Nanobody design against an ERCC4 domain-containing protein

The target is an ERCC4 domain-containing protein from a marine sediment metagenome, possibly one domain of the full protein: MIPDQITVLIDSRERRPLFFPSWIEWHGDRTITSRQTQIITKVSRMESGDYTIEGYDKVCIIETKRSLRELHGNVCTEWPRVAKALKKLSVACKYPYVVWEMSTSELLRPTKHVPDPTLVIDRWMQALTRLDLRLMWVGRHDEPGPRRKLGEQLVRLMLAHIETEEGKNDVPTEAG

The starting nanobody, numbered sequentially along its chain, is: EVQLVESGGGLVQAGGSLRLSCVASGIISSLNVAAWYRQPPGNERDWVATIIGDRTPYADSVKGRFTVSRDNAKNTLYLQMNSLEPEDTATYYCWDNASDIWGQGTLVTVSS

A model of the two together, with the target as the first chain:
């Protein structure tokens, strides 16, 4: 069972952390009855990724990317280190995610700092595919309210994974 | 009832400094996770800085010039703004995560 209180770990190196509500109404498997889950955030140095639920870092880890400039720098300047970090993420937990917080228009439009975005995007798509990393493309969220809602949705995603993994360990029964 | 009140805005010459305050009132665990945003005239609201735990990340445009601090005893968040530029002209807003509310804003005008 998911506890009444969870702690979201936020990597200490994250330059612009998402926000998270202090609690959510959450519906477990096959029920319309909700329960209140308290959300506590804790800034901590993580070995891989930007967000996880404390105690469940082997289940699901979230890595976020906020701009094409970040993606470009990763490919063009830092690739050996970034590739190693992506491989580390790919084996750190059962369900690793990479979340892209930029718009589709932004990704394909050349800019002063990123004159060839298609090469950068191709390298990222190849890496995500080869390492079996899950991509969530959520678009740009600059206001704190929307960023808080994105944080909530990532928590709901992680809770769904945790519930599914714990359900696999339940005694098999059709009692319901 | 929760309220956030920003103050300390005004007119300042380029290169000058201002200190903004955001006072939280009401029954809240307030300003533990909070942020400063600003809205330049005729433009969208931009992120300035966040306070979360012992970290204070800043937007690139203000890093090194602006400093966020908190006085828990006064339930107050501060934004110290140094080396102000005309591009810093905006209404500055405080936002509290726990309550998901904004203050009314305080206008900062930087003349060249």
């Amino acid at each position: 069972m998911i506890p009444d209180q969870i702690t979201v770990l936020i990597d200490s190196r994250e330059r612009r952390p998402l926000f998270f509500p202090s609690w959510i109404e959450w519906h477990g498997d096959r029920t319309i009855t909700s329960r209140q889950t308290q959300i506590i955030t804790k800034v901590s140095r993580m070995e891989s990724g930007d967000y996880t639920i404390e105690g469940y870092d082997k289940v699901c880890i979230i890595e976020t990317k906020r701009s094409l400039r970040e993606l470009h720098g990763n490919v063009c300047t830092e690739w050996p280190r970034v590739a190693k970090a992506l491989k580390k993420l790919s084996v750190a937990c059962k369900y690793p995610y990479v979340v892209w917080e930029m718009s589709t228009s932004e990704l394909l439009r050349p800019t002063k700092h990123v004159p060839d975005p298609t090469l950068v995007i191709d390298r990222w798509m190849q890496a995500l595919t080869r390492l079996d990393l899950r991509l969530m493309w959520v678009g740009r969220h600059d206001e704190p309210g929307p960023r808080r809602k994105l944080g909530e949705q990532l928590v709901r995603l992680m809770l769904a994974h945790i519930e599914t993994e714990e359900g696999k360990n339940d005694v098999p029964t059709e009692a319901g | 009832e929760v309220q956030l009140v920003e103050s300390g805005g005004g007119l300042v010459q380029a290169g000058g400094s201002l200190r903004l305050s955001c006072v939280a009132s009401g029954i809240i665990s307030s300003l533990n996770v909070a942020a400063w945003y600003r809205q330049p005239p005729g433009n969208e609201r931009d992120w300035v800085a966040t306070i979360i735990g012992d970290r204070t990340p800043y937007a690139d445009s203000v890093k090194g010039r602006f400093t966020v601090s908190r006085d828990n005893a006064k339930n107050t968040l501060y934004l110290q703004m140094n080396s102000l530029e005309p591009e810093d002209t905006a209404t500055y807003y405080c936002w509290d995560n726990a309550s998901d509310i904004w203050g009314q804003g305080t206008l900062v005008t930087v003349s060249s």

All structures and outcomes here are computed predictions about the binding interface, and none has been measured.

1. What does A98->P, in the nanobody's CDR3, do to the starting design? It is predicted to impair binding. A98 only grazes the target's S22 and R148, while the proline variant forms a backbone hydrogen bond to R148. That extra bond does not explain the result, though proline's rigid ring may strain the loop. The starting design remains the parent, the best design so far, on which the next candidate is built.

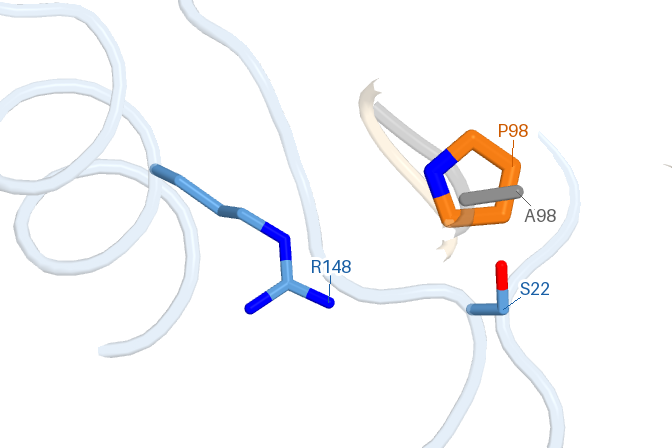
A98->P is shown near the target's S22 and R148, with the old side chain gray, the new one orange and target residues blue. Dashes in these pictures mark polar contacts in a single prediction; the discussion ignores those that don't recur across predictions.

2. How does the neighboring CDR3 substitution N97->T fare? It is predicted to be severely damaging and is discarded. N97 rests against the target's F19, hydrogen-bonds to the backbone of F20, and engages R148 through both its backbone and its side chain. With threonine, the nanobody has no reliable modelled placement, so the new contacts cannot be described. Threonine is also polar, but it is shorter and branches close to the backbone, and probably cannot reproduce the bonds of asparagine's amide.

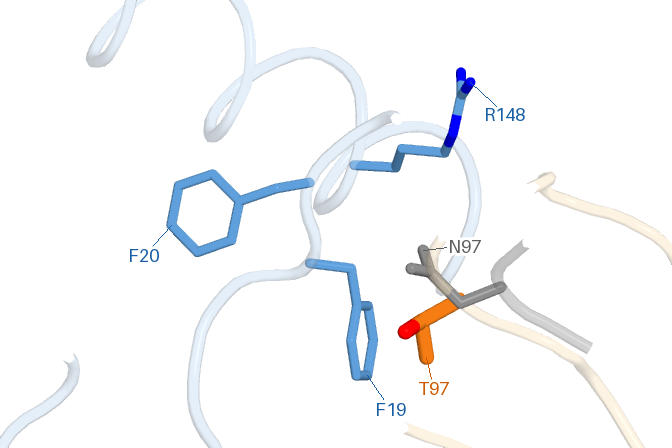
N97->T is shown with the target's F19, F20 and R148.

3. Does Y58->V in CDR2 make a difference? This candidate is predicted to be tolerated, with no clear gain, so the parent stays. Y58 only brushes the target's R15, and valine makes no lasting contact. Elsewhere, the nanobody's Y37 loses its hydrogen bond to the backbone of target D142, at little apparent cost. The aromatic ring at position 58 seems to contribute little to the interface.

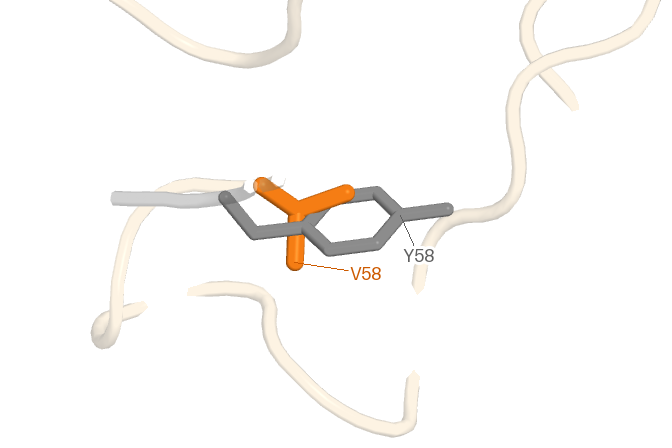
Y58->V is shown, with no target residue near enough to be drawn.

4. What happens with A98->T in CDR3? The substitution is predicted to be harmless, but offers no reason to replace the parent. In place of alanine's glancing contact with the target's S22 and R148, T98 makes a backbone hydrogen bond to R148. The proline variant has that bond too and fares worse, so the bond alone does not decide the outcome here.

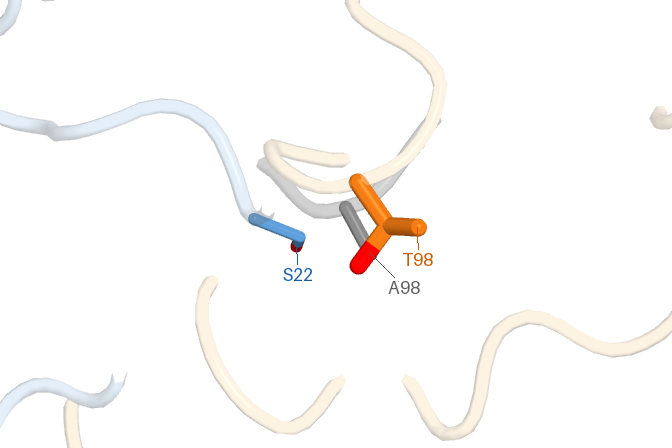
A98->T is shown beside the target's S22.

5. What is the effect of R55->P in CDR2? Predicted binding is essentially unchanged, and arginine is retained. R55 hydrogen-bonds to the backbones of the target's S12 and E14 and lies against S12 and V43, whereas proline keeps only a faint contact with S12. Meanwhile, the nanobody's I52 settles against target I10. That new hydrophobic contact may offset the lost bonds, or those bonds may be worth little. Either way, a residue with many contacts is not necessarily indispensable.

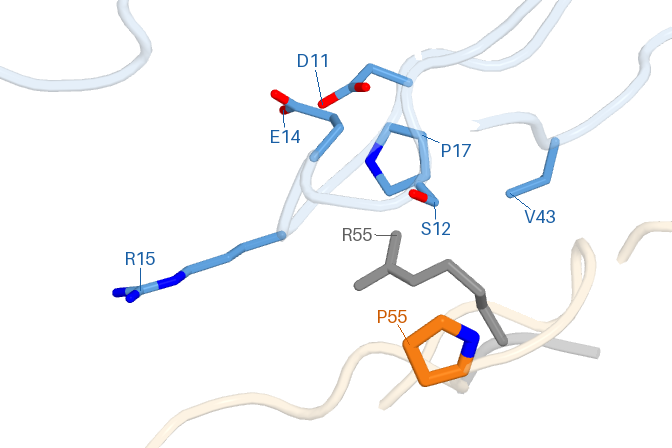
R55->P is shown with the target's D11, S12, E14, R15, P17 and V43.

6. How does the candidate with A98->L in CDR3 compare with the parent? It is a predicted loss and is dropped. Leucine skims the target's S22 and R148 just as alanine does, so the contacts offer no explanation. One possibility is that a larger hydrophobic side chain is a burden where it finds nothing to bury itself against.

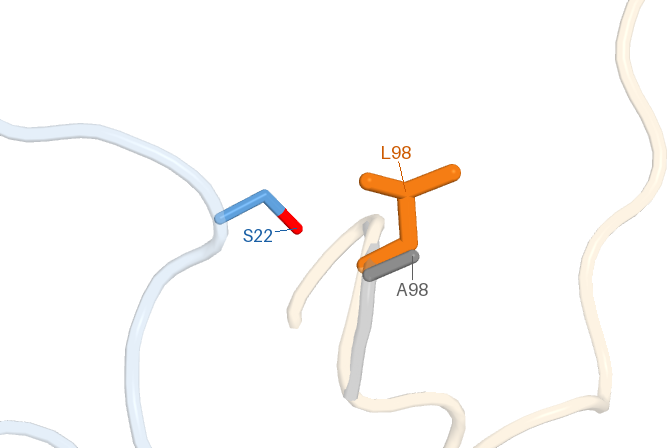
A98->L is shown next to the target's S22.

7. What follows from N97->W in CDR3? It is predicted to destabilize the complex greatly, so asparagine stays. The parent's N97 ties together the target's F19, the F20 backbone and R148, but the tryptophan variant yields no trustworthy binding arrangement. Its large ring system is probably a poor fit and lacks the amide's pairing of hydrogen-bond donor and acceptor. Together with the threonine result, this suggests that the site depends on asparagine's particular size and bonding pattern.

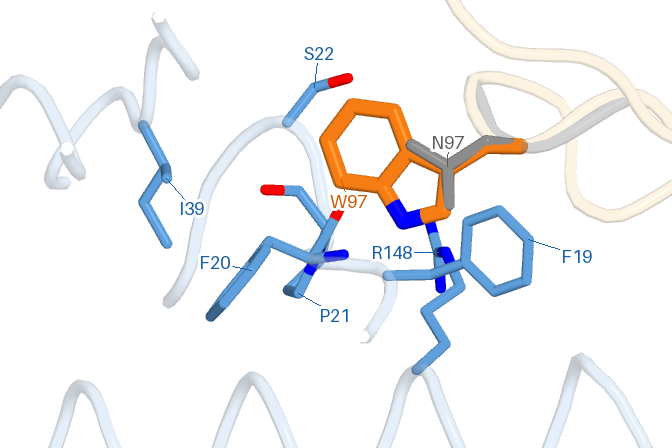
The N97->W variant is laid onto the parent's pose, near target residues including F19, F20, S22 and R148.

8. Does I52->L in CDR2 alter predicted binding? Hardly at all: it is predicted to be tolerated, and the parent is kept. I52 lightly touches the target's I10, P17, T41 and V43, and leucine sits more firmly against I10, P17 and V43. At the same time, the nanobody's R55 loses its packing against target S12. Leucine suits this hydrophobic patch chemically, but the closer fit brings no net advantage.

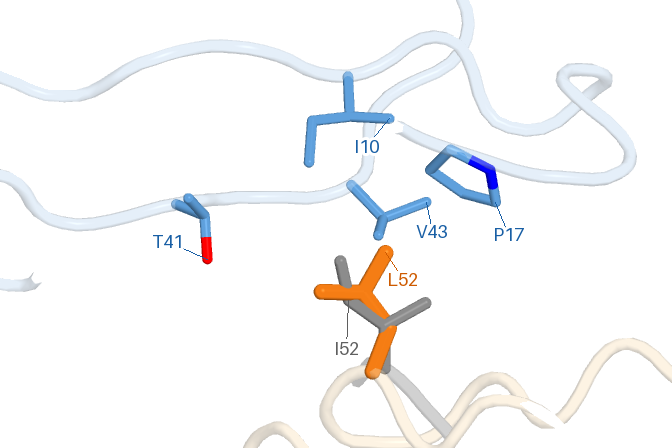
I52->L is shown among the target's I10, P17, T41 and V43.

9. What comes of V33->L in CDR1? The result is a large predicted loss, and valine is kept. Both side chains press against the target's F19, so the contacts alone do not account for it. Because the nanobody's T50, W95 and N97 also gather around that ring, a plausible inference is that there is little room for the longer leucine.

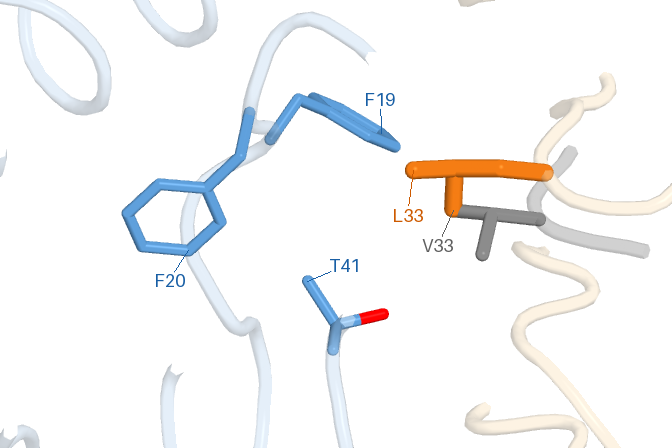
V33->L is shown with the target's F19, F20 and T41.

10. How does T50->A in CDR2 turn out? It is predicted to be harmful and is not carried forward. Alanine still touches the target's F19, as threonine does, but the surroundings change. The nanobody's Y37 loses its hydrogen bond to target R16, and its N97 no longer rests on F19, although its I52 gains contact with target P17. Threonine's extra bulk may help hold the neighboring contacts in place.

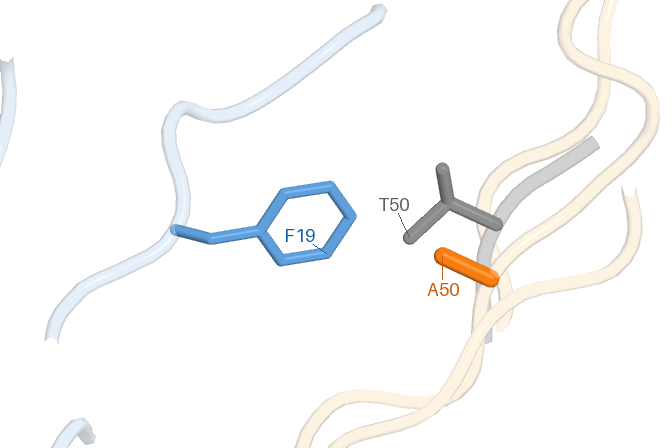
T50->A is shown beside the target's F19.

11. What does G53->H in CDR2 do? It is predicted to improve binding, and this candidate becomes the parent. Glycine has no side chain and makes no consistent contact with the target. Histidine reaches T41, on a target strand, and hydrogen-bonds to both its backbone and its side chain. The imidazole ring can donate and accept hydrogen bonds, which probably lets it use polar groups that the nanobody had left unengaged.

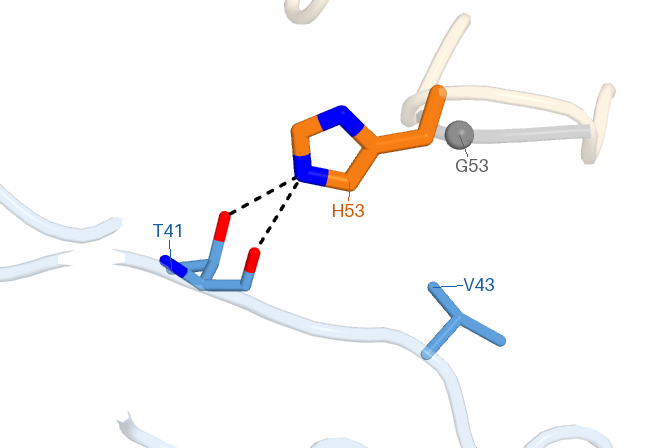
G53->H is shown with the target's T41 and V43.

12. What happens when the same position undergoes H53->Y? This substitution is predicted to destabilize the complex, so histidine remains. The hydrogen bonds to the target's T41 give way to a slight touch, and the nanobody's R55 loses its packing against target S12. Tyrosine is also aromatic and can hydrogen-bond, but its hydroxyl lies farther from the backbone. The benefit of histidine therefore seems to come from where it places its polar atoms, more than from filling space.

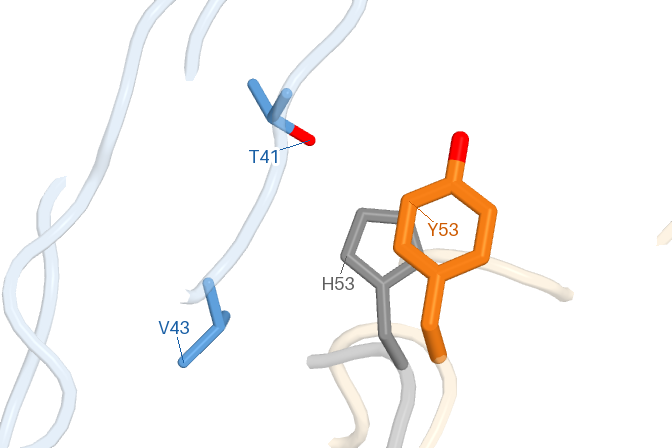
H53->Y is shown near the target's T41 and V43.

13. How does P57->T in CDR2 fare on the parent carrying H53? It is predicted to be advantageous and is adopted into the parent. Proline makes only marginal contact with the target's R15 and P17, whereas threonine lies against R15 and hydrogen-bonds to its backbone. Proline has no hydrogen-bond donor, while threonine offers both a hydroxyl and a backbone NH. This probably makes it a better partner for the target loop.

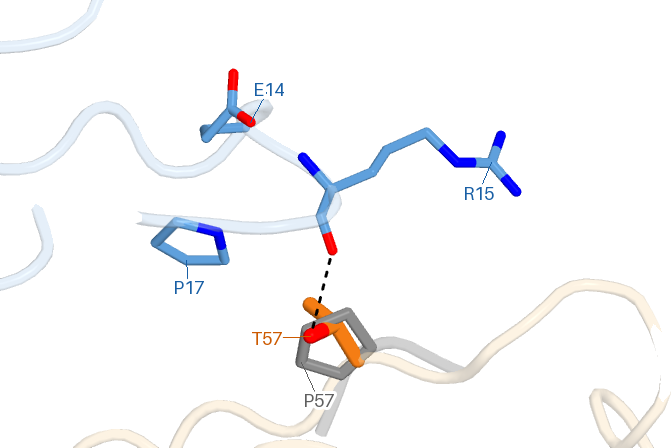
P57->T is shown with the target's E14, R15 and P17.

14. What is the effect of A98->S in CDR3, with H53 and T57 in place? It is predicted to be harmless but no better, so alanine stays. In this parent, A98 already makes a backbone hydrogen bond to the target's R148, and serine preserves it. A backbone bond needs no particular side chain, and the small added hydroxyl appears to contribute nothing further.

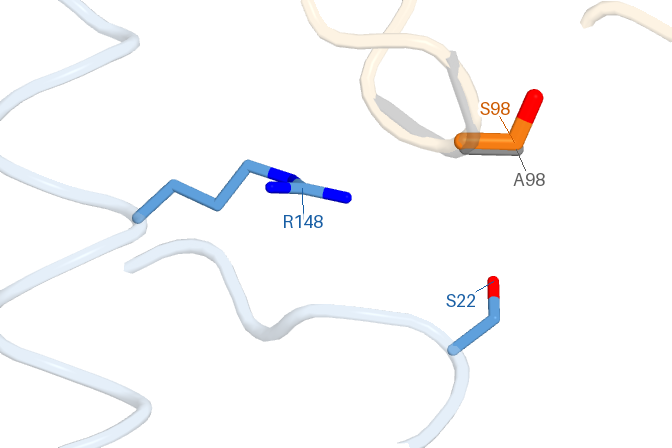
A98->S is shown near the target's S22 and R148.

15. What does I52->L in CDR2 do in the parent carrying H53 and T57? Again there is no clear predicted gain or loss, and isoleucine is retained. I52 now fits against the target's I10, P17 and V43, and leucine covers the same residues, while the nanobody's R55 loses contact with V43. The patch appears to accept either of these similarly sized hydrophobic side chains.

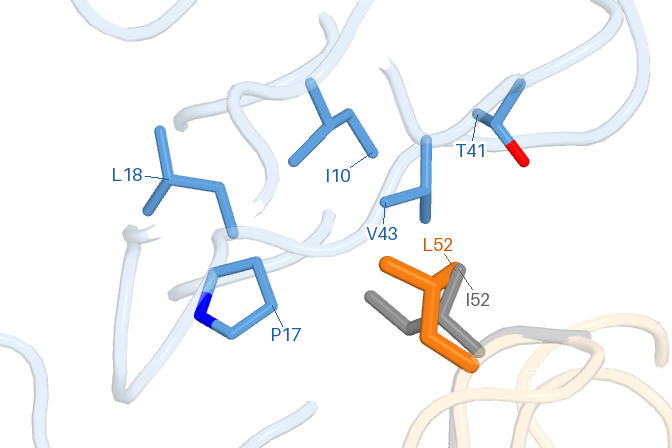
I52->L is shown with the target's I10, P17, L18, T41 and V43.

16. How does V33->L in CDR1 fare on this same parent? It is predicted to impair binding and is set aside, though the loss is less severe than in the starting design. Leucine keeps valine's contact with the target's F19, and the nanobody's A35 now meets that ring too. However, the nanobody's I52 and R55 both lose their packing against target V43. This is consistent with a longer side chain near F19 nudging CDR2 out of position.

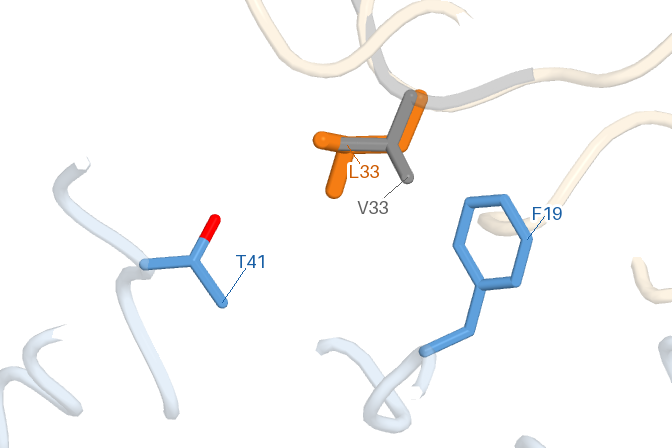
V33->L is shown beside the target's F19 and T41.

The best design overall carries G53->H and P57->T. It is predicted to bind better than the starting nanobody, with a confidently modelled interface, and its sequence is: EVQLVESGGGLVQAGGSLRLSCVASGIISSLNVAAWYRQPPGNERDWVATIIHDRTTYADSVKGRFTVSRDNAKNTLYLQMNSLEPEDTATYYCWDNASDIWGQGTLVTVSS

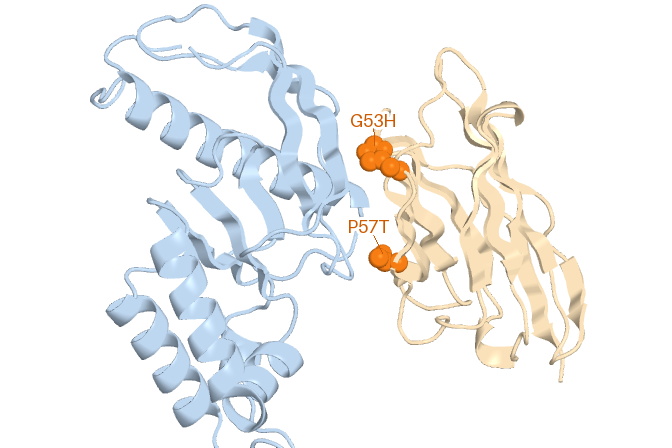
The whole final complex is shown with the target pale blue, the nanobody pale orange and the side chains that differ from the start as orange spheres.

The predictions favor a binder that fits closely around the target's F19, using valine at position 33, threonine at 50 and asparagine at 97, which also bonds to the target's F20 backbone and R148. In CDR2, they favor well-placed hydrogen bonding: histidine at 53 for the target's T41 and threonine at 57 for the backbone of its R15. Either isoleucine or leucine at 52 suits the target's hydrophobic I10, P17 and V43. Position 98 does best with a small residue such as alanine, serine or threonine, while positions 55 and 58 each tolerate the one replacement tried.

Other modelled contacts are never tested by substitution, so their importance is less certain. The nanobody's R45, D60 and D100 form salt bridges with the target's E143, R15 and R148, respectively, although its K63 puts a like charge near R15. Its aromatic Y37, W47, W95 and W102 together cover the target's R16, F19, P144 and R148.

Above all, the predictions argue against replacing the nanobody's N97 with threonine or tryptophan, or lengthening V33 to leucine. They also disfavor trimming T50 to alanine, exchanging H53 for tyrosine, and placing proline or leucine at 98.